# Tuning a nanobody against a BglG family antiterminator

The target, a Clostridioides BglG family transcription antiterminator (possibly one domain of it): MHKRLLTLFKLLNESDDKITCKALSNHLKVSERTIRNDITSINGTLEKNGAIIKIKKGEGYYIDILNLALYQQYLALISDDIMDSSEIPDSPIERNQYILKYILYNNTYIKLEDLANSLYVSKFTILNDIKRIKPILLKYNLILVSKPYYGVKIEGKEIDIPFSYTPLTLHQILSCESHGSPTHE

The starting nanobody: QVQLQESGGGLVQPGGSLRLSCAASGFTFSDYSPYWVRQAPGEGREWVSVISRRGGTTYYADSVKGRFTIARDNVKNTLYLLMDSLKSDDTAVYYCAAFRFNPEDFTPEDHWGQGTQVTVSS

Computed backbone of the complex, before any changes:
């Protein structure tokens, strides 16, 4: 599975230690044979991009970086794919926080169909989530602009195309969203 | 049918500025992470800059960080590279490219332009 391969790569890339096949199998809820096949698939791409996943007997898998510049380029190229492979939200509150974070982080229009596909929900569900998010953004003087065929984007006087948010500011917005059910107007 | 076309290259003095453009056609530009690579005479290709698929994050090679700015416009299907404080070491052919994972088999899918020459000389 595409998302499983990206999740497996992310686990290895973010780990300081080697990870055993069994630990990966348990985390991803697939067989050890599947993990080995997944590693082979990932290596088919990594070898062209300056790295290779190796196994050290008794310790597990790790990424061996052979060309740092080429690997750094690769990580940059796949940055949004890695973000999209993050754990799928299980609840409406978690989904709303994910959508809010995603929209705040990006500086371009986001199609609602793409969100629905990524989160495994209907477009109708995403539309309802957007209705809940709009009043939260207004509290921070941000407006969610919708354009046919392009999707939604954040605009506002205090926003410098999503990169202006600090971790503290983003936390404040996300904490407000998780406050509970908004008053319907 | 798929096409990336660079423009804006040319001769410029050291310390000068130049803006490269890359027009995309024949594919869904917003599905890709576009990037710039350069090749100096007698050298291999060196990556320059990447902008993420959705445009939220920009990345730069150490050799250009602080001097170059990458941007994209998904409405115009255009990638830009704004180059400031140019040095003779920046002389190269600059290539526009676009990357994604093939949605069916998770393999790299790249489109490449033909390149535009940038020459920094007095």
């Amino acid at each position: 599975m595409h998302k499983r391969l990206l999740t497996l790569f992310k686990l290895l890339n973010e780990s300081d230690d080697k990870i055993t096949c069994k630990a990966l199998s348990n985390h991803l809820k697939v067989s050890e044979r599947t993990i080995r096949n997944d590693i082979t698939s990932i290596n088919g791409t990594l070898e062209k991009n300056g790295a290779i996943i190796k196994i050290k007997k008794g310790e597990g898998y790790y990424i061996d970086i052979l060309n740092l510049a080429l690997y750094q380029q690769y990580l940059a190229l796949i940055s949004d794919d890695i973000m999209d492979s993050s754990e799928i939200p299980d609840s409406p509150i978690e989904r709303n926080q994910y959508i809010l974070k995603y929209i705040l982080y990006n500086n371009t229009y986001i199609k609602l169909e793409d969100l629905a596909n990524s989160l495994y929900v209907s477009k109708f569900t995403i539309l309802n989530d957007i209705k809940r998010i709009k009043p939260i953004l207004l509290k921070y003087n941000l407006i969610l602009v919708s354009k046919p065929y392009y999707g939604v984007k954040i605009e506002g006087k205090e926003i410098d195309i999503p990169f202006s948010y600090t971790p503290l500011t983003l936390h404040q917005i996300l904490s407000c969203e998780s406050h509970g059910s908004p008053t319907h107007e | 049918q798929v096409q990336l076309q660079e423009s804006g290259g040319g001769l410029v003095q050291p310390g000068g500025s130049l803006r490269l453009s890359c027009a995309a056609s024949g594919f869904t530009f917003s599905d890709y992470s576009p990037y710039w690579v350069r090749q100096a005479p007698g050298e291999g290709r060196e990556w320059v800059s990447v902008i993420s698929r959705r445009g939220g994050t920009t990345y730069y090679a150490d050799s250009v960080k602080g001097r170059f700015t990458i941007a994209r416009d998904n409405v115009k299907n255009t990638l830009y590279l704004l180059m400031d404080s140019l040095k003779s070491d920046d002389t190269a052919v600059y290539y526009c490219a676009a990357f994604r994972f093939n949605p069916e088999d998770f393999t790299p899918e790249d489109h490449w332009g033909q390149g535009t020459q940038v020459t920094v000389s007095s």

The site is mostly helical. The nanobody's CDR1, CDR2 and framework Trp47 cover the target stretch from Ala69 to Ser79. Two CDR2 arginines meet the target's acidic Asp80, Asp81 and Asp84, while CDR3 phenylalanines lie against target Leu5, Leu6, Leu77 and Ile78.

Every structure and binding verdict here comes from computation, not from experiment. Numbering runs sequentially along each chain rather than following an antibody scheme. All mutations are in the binder, and "the parent" is the best design so far.

## Round 1

Mutating aspartate 110 to proline scores far below the parent. This CDR3 aspartate has no stable contact with the target, so lost contacts cannot explain why the variant has no reliable pose. Proline restricts the backbone and may distort the loop.

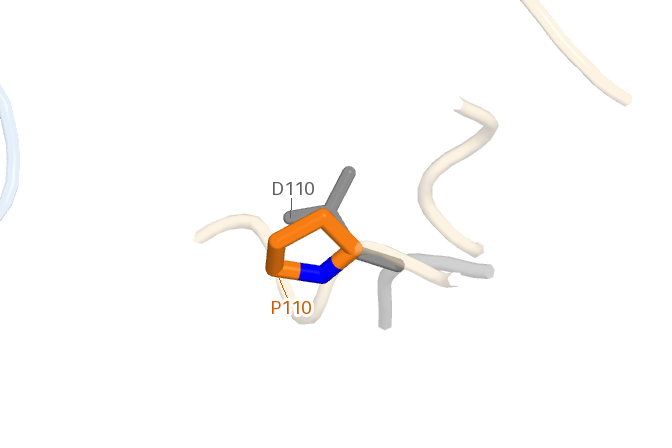
Aspartate 110 to proline on the parent's pose, with the old side chain gray and the new one orange; target residues, blue in other close-ups, are too distant to appear. Only one of the repeated predictions is pictured each time, with dashes for its possible hydrogen bonds; the discussion ignores those that don't recur across predictions.

## Round 2

With arginine 53 to histidine, predicted affinity is lower. In CDR2, Arg53 forms salt bridges with target Asp81 and Asp84, rests against Asp80 and hydrogen-bonds to it through the backbone. The variant cannot be placed confidently. Histidine, shorter and mostly neutral, probably serves this acidic patch poorly.

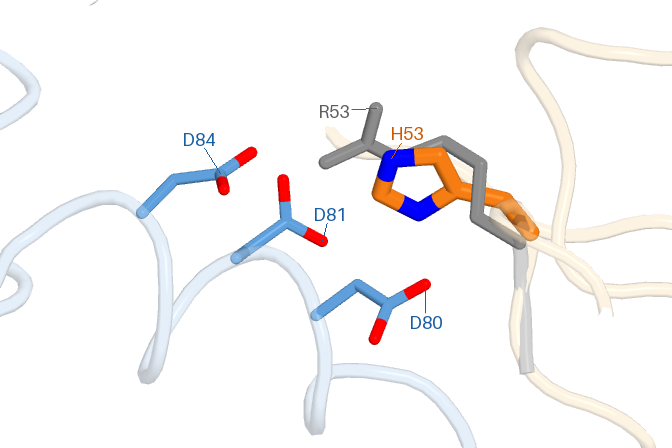
Arginine 53 to histidine on the parent's pose, with target Asp80, Asp81 and Asp84.

## Round 3

Changing arginine 53 to leucine scores far below the parent. No convincing pose emerges. Leucine cannot form either salt bridge, so both replacements suggest that this position needs arginine's charge and reach.

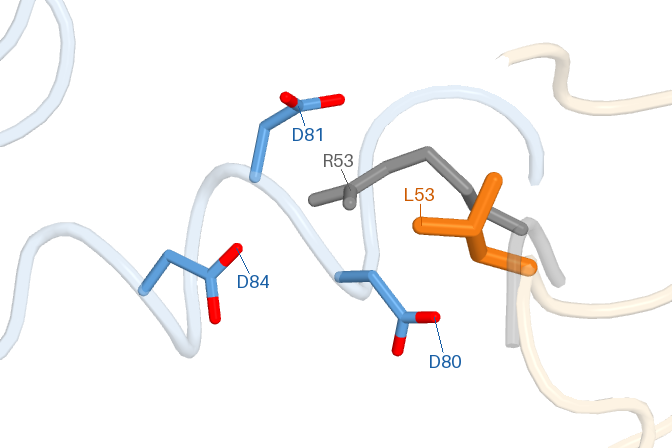
Arginine 53 to leucine on the parent's pose, beside target Asp80, Asp81 and Asp84.

## Round 4

Together, arginine 53 to histidine, glycine 56 to isoleucine and proline 103 to threonine give much lower predicted affinity. In the parent, Gly56 only grazes target Tyr105, Asn106 and Asn107, and Pro103 brushes target His2. The variant's placement is uncertain. His53 is already unfavorable alone, and the effects of the other two cannot be separated.

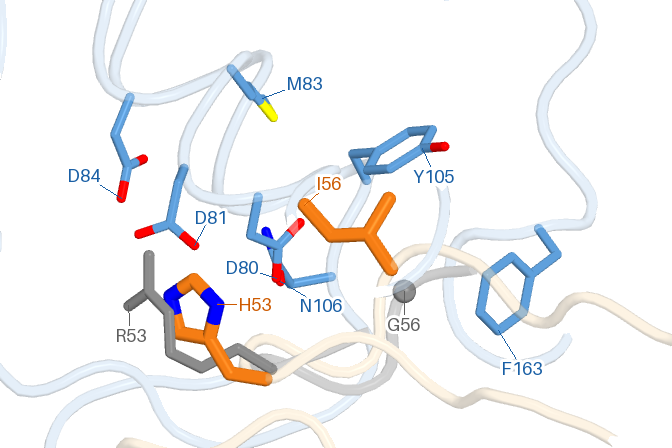
Glycine 56 to isoleucine and arginine 53 to histidine on the parent's pose, near target Asp80, Asp81, Asp84, Tyr105 and Asn106.

## Round 5

The combination of serine 33 to tyrosine, serine 52 to arginine and arginine 54 to aspartate scores far below the parent. Ser33 hydrogen-bonds to the backbone of target Leu77, and Ser52 lightly touches target Ser79 and Asp80. Arg54 forms salt bridges with target Asp80 and Asp84 and hydrogen bonds with Tyr102 and Asn106.

The variant has no dependable pose. Charge repulsion at position 54 and crowding at the former serines are both plausible causes.

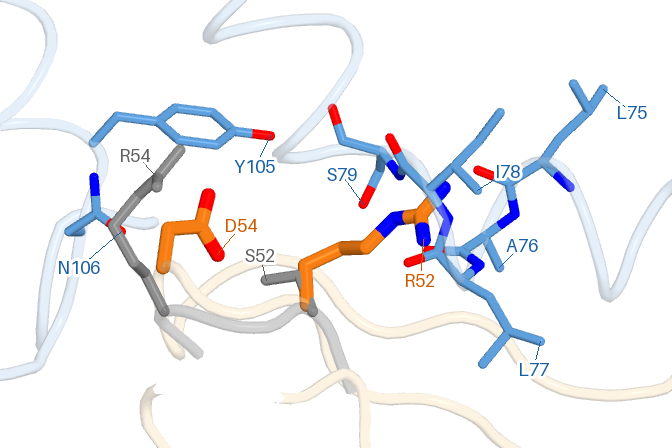
Arginine 54 to aspartate and serine 52 to arginine on the parent's pose, with target Leu75 through Ser79, Tyr105 and Asn106.

## Round 6

For arginine 54 to alanine, glycine 56 to tyrosine and phenylalanine 101 to isoleucine, predicted affinity is far lower. The set removes Arg54's charge, adds bulk at a glycine and takes away a ring that lies against target His2, Leu6, Tyr74, Ile78 and Asp81. No trustworthy pose results, and no single mutation can be blamed.

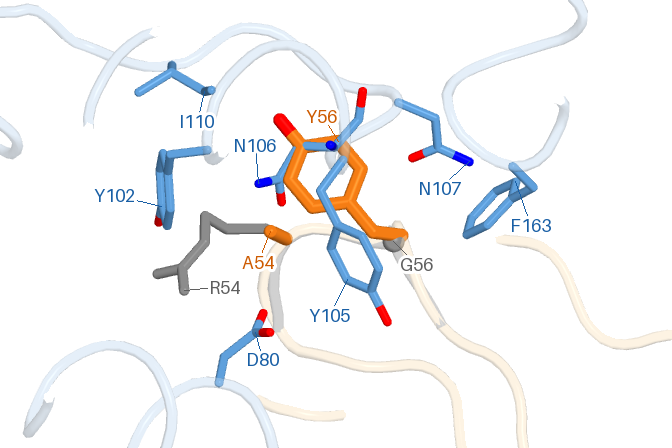
Arginine 54 to alanine and glycine 56 to tyrosine on the parent's pose, near target Asp80, Tyr102, Tyr105 and Asn106.

## Round 7

Mutating tyrosine 59 to isoleucine scores about level with the parent. The CDR2 tyrosine lies on target Ala76 and Ser79, whereas isoleucine meets Gln72 and Ala76 in a shifted pose. Binder Thr57 gains contact with target Ala76, perhaps offsetting packing lost by binder Tyr35 and Phe101. Tyr59 stays.

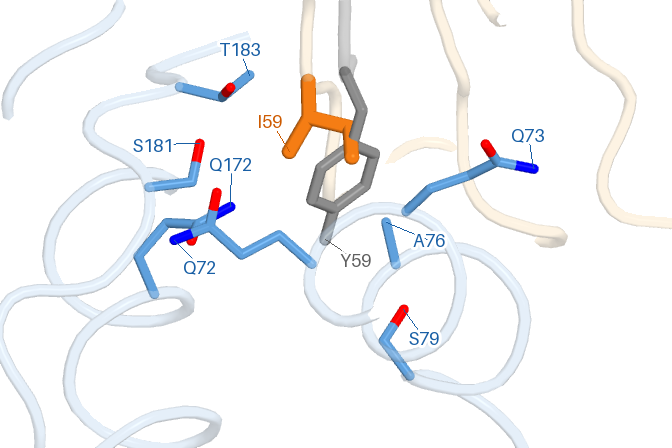
Tyrosine 59 to isoleucine, with target Gln72, Gln73, Ala76 and Ser79.

## Round 8

Changing tyrosine 59 to valine leaves predicted affinity essentially unchanged. The pose moves, and valine keeps target Ala76 while losing Ser79. All three side chains cover that alanine, which may be all this position requires. The starting design remains the parent.

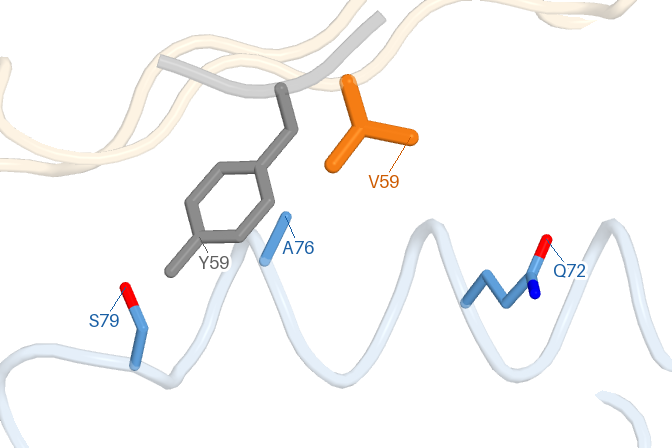
Tyrosine 59 to valine, with target Gln72, Ala76 and Ser79.

## Round 9

Mutating glycine 55 to tyrosine scores above the parent. The glycine hardly reaches target Asn107. The tyrosine settles against target Asp80, Met83, Tyr98 and Tyr102, hydrogen-bonds to Asp84 and adds a backbone hydrogen bond to Asp80.

A ring with a polar tip seems to suit this mixed aromatic and acidic surface, even though the pose shifts and binder Arg54 loses its salt bridge to target Asp80 and its hydrogen bond to Tyr102. Tyr55 is carried forward.

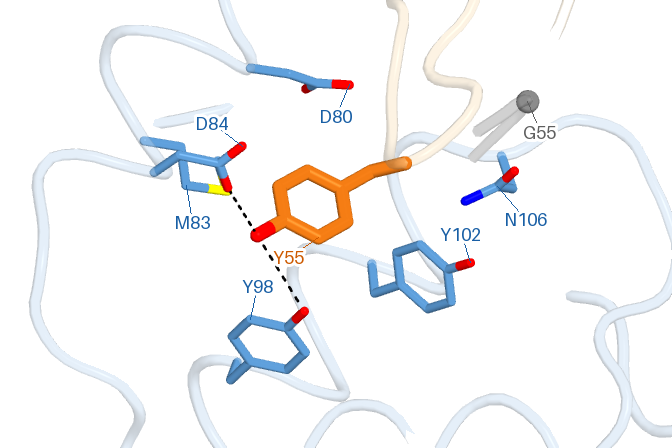
Glycine 55 to tyrosine, with the old binder laid onto the new pose, among target Asp80, Met83, Asp84, Tyr98 and Tyr102.

## Round 10

With proline 108 to aspartate, predicted affinity is much higher. The CDR3 proline simply rests on target Thr45, while aspartate forms a salt bridge with target Lys48 and a hydrogen bond with Asn49. Matching these polar partners probably drives the gain.

The pose also adjusts: binder Phe99 reaches target Tyr74, binder Pro103 meets target Lys3, and binder Arg53 lets go of target Asp81. Asp108 joins the parent.

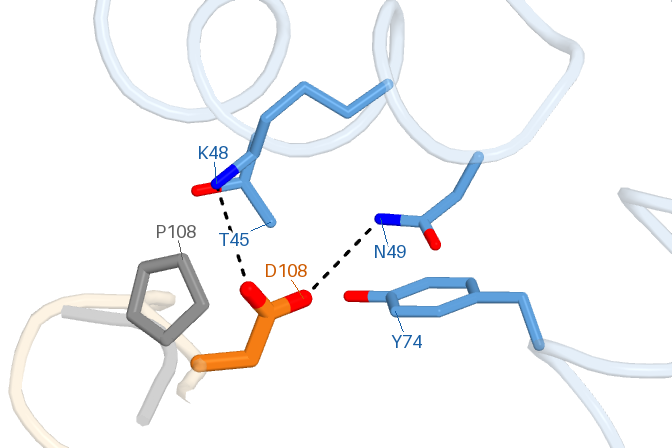
Proline 108 to aspartate, with target Thr45, Lys48, Asn49 and Tyr74.

## Round 11

Changing glutamate 104 to arginine scores about the same as the parent. The glutamate's hydrogen bond to target His2 gives way to glancing contacts with His2, Leu5 and Asn117 in a shifted pose. That bond appears dispensable, but the mutation is not kept.

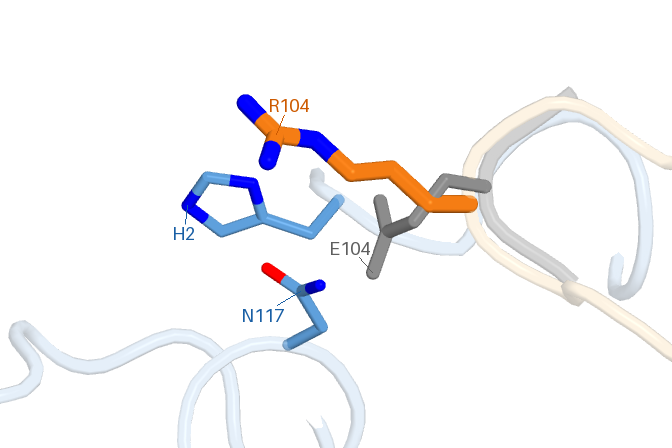
Glutamate 104 to arginine, with the old binder laid onto the new pose, near target His2 and Asn117.

## Round 12

Combining valine 50 to tryptophan, tyrosine 55 to lysine and proline 103 to methionine scores far below the parent. Trp50 keeps target Ala76 but loses Leu77. Lys55 trades the tyrosine's packing and hydrogen bonds for a salt bridge with target Asp84. Met103 extends beyond target Lys3 to Leu6, Asp81, Ser85, Ile88 and Tyr120.

Meanwhile, binder Trp47 leaves target Ala69, and binder Tyr35 leaves target Gln73. Bulk at position 50 may displace these neighbors, though the cause is not isolated. New contacts alone do not guarantee a better design.

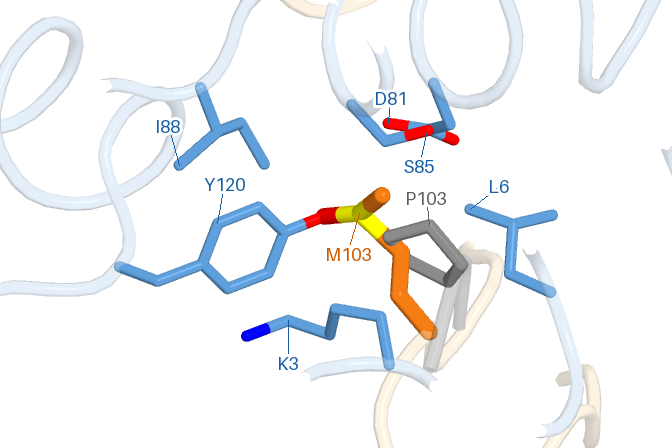
Proline 103 to methionine, with the old binder laid onto the new pose, among target Lys3, Leu6, Asp81, Ser85, Ile88 and Tyr120.

## Round 13

With phenylalanine 99 to leucine, asparagine 102 to aspartate and glutamate 104 to arginine, predicted affinity is higher. Leu99 retains target Leu77 but gives up Tyr74 and Ile78. Asp102 just reaches target Tyr120, where the asparagine had no lasting contact. Arg104 lies against target Ile88 and Tyr120 in place of the glutamate's bond to His2.

Since Arg104 alone is neutral, the gain seems to need at least one companion, perhaps to reposition CDR3. All three are carried forward.

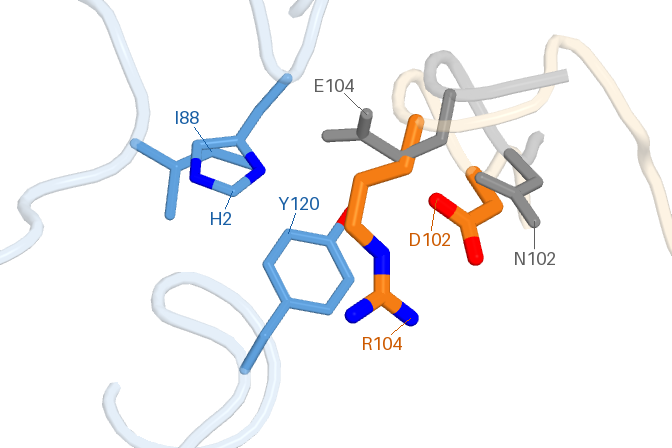
Glutamate 104 to arginine and asparagine 102 to aspartate, with the old binder laid onto the new pose, near target His2, Ile88 and Tyr120.

## Round 14

Mutating threonine 57 to serine makes little difference to predicted affinity. Both residues merely skim target Asp80, so the methyl group appears unimportant. Thr57 stays.

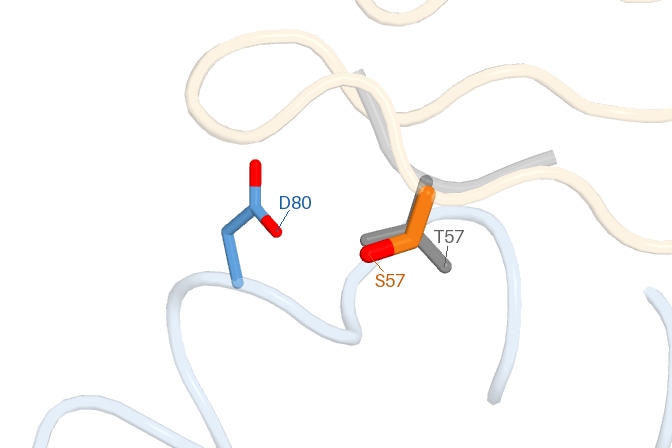
Threonine 57 to serine, beside target Asp80.

## Round 15

Changing phenylalanine 106 to leucine scores far below the parent. The ring sits among target Leu5, Leu6, Phe9, Ile42 and Thr45. Leucine keeps the backbone hydrogen bond to Thr45 but no longer packs against it or Phe9, and binder Phe101 loses target Leu6. The smaller side chain probably underfills this hydrophobic pocket.

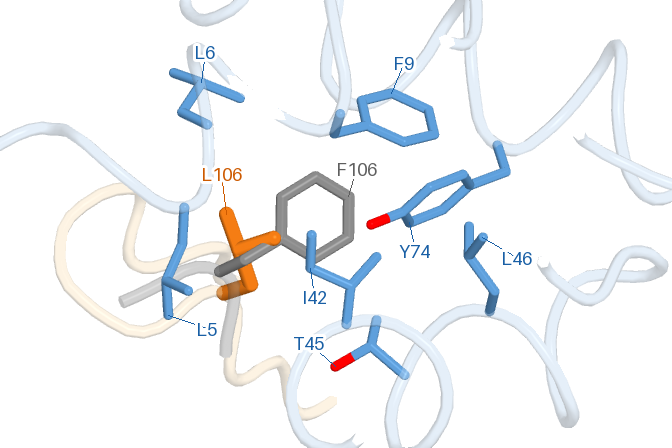
Phenylalanine 106 to leucine, with target Leu5, Leu6, Phe9, Ile42 and Thr45.

## Round 16

For valine 50 to tyrosine, predicted affinity is much lower. Valine fits against target Ala76 and Leu77, whereas the variant finds no reliable pose. Together with the tryptophan in round 12, this suggests too little room for a large ring.

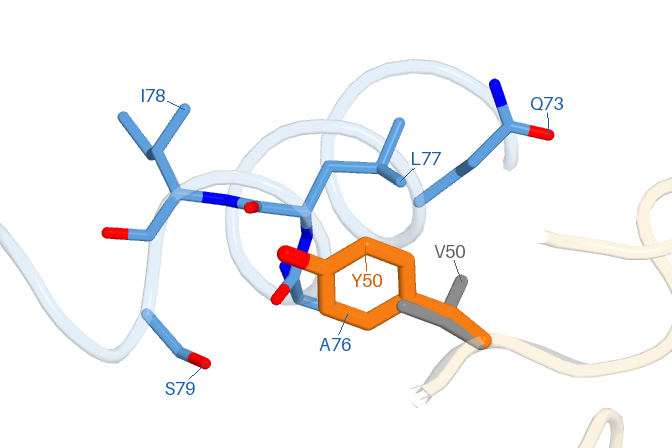
Valine 50 to tyrosine on the parent's pose, with target Gln73 and Ala76 through Ser79.

## Round 17

Mutating serine 30 to glutamine scores on a par with the parent. This CDR1 position exchanges a hydrogen bond to target Asp114 for packing against target Ile110, apparently an even trade. Ser30 stays.

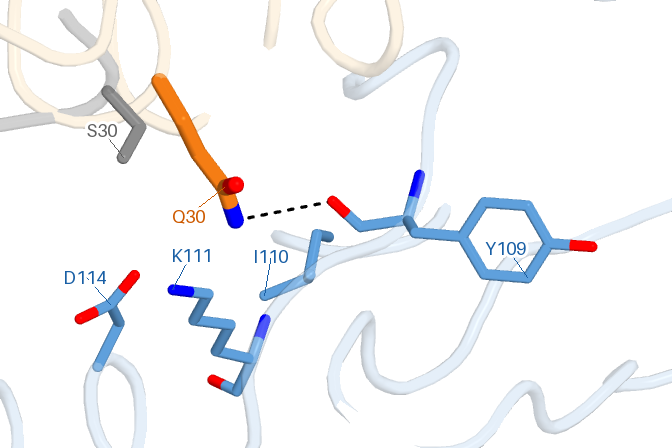
Serine 30 to glutamine, with target Tyr109, Ile110, Lys111 and Asp114.

## The final design

The best design comes from round 13: QVQLQESGGGLVQPGGSLRLSCAASGFTFSDYSPYWVRQAPGEGREWVSVISRRYGTTYYADSVKGRFTIARDNVKNTLYLLMDSLKSDDTAVYYCAALRFDPRDFTDEDHWGQGTQVTVSS

It carries glycine 55 to tyrosine, phenylalanine 99 to leucine, asparagine 102 to aspartate, glutamate 104 to arginine and proline 108 to aspartate. Its predicted affinity is far higher than the starting design's, and its interface is modelled with confidence.

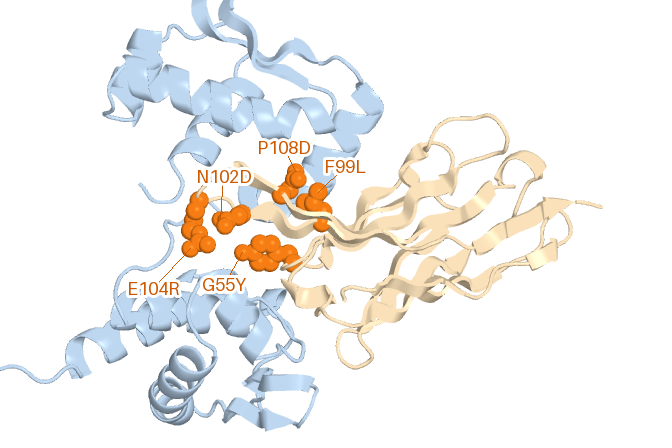
The final complex, with the target pale blue, the binder pale orange and the mutated side chains as orange spheres.

## What this target wants

At the target's acidic patch around Asp80 and Asp84, the predictions favor arginines at binder positions 53 and 54 and tyrosine at 55. All three make backbone hydrogen bonds to Asp80 in the final model. The case for Arg54 rests on its contacts and on combined mutations, and Arg53's original salt bridges are absent from the final pose.

In CDR3, they favor phenylalanine at 106 for the pocket around target Phe9, and aspartate at 108 facing target Lys48 and Asn49. Binder Leu99, Asp102 and Arg104 are supported only as a group. Over target Ala76 and Leu77, a compact residue such as the binder's Val50 is preferred.

Binder positions 30, 57 and 59 tolerate the replacements tried, without gain. The predictions argue against removing positive charge from CDR2, placing a large aromatic at 50, shrinking Phe106 or introducing proline at 110.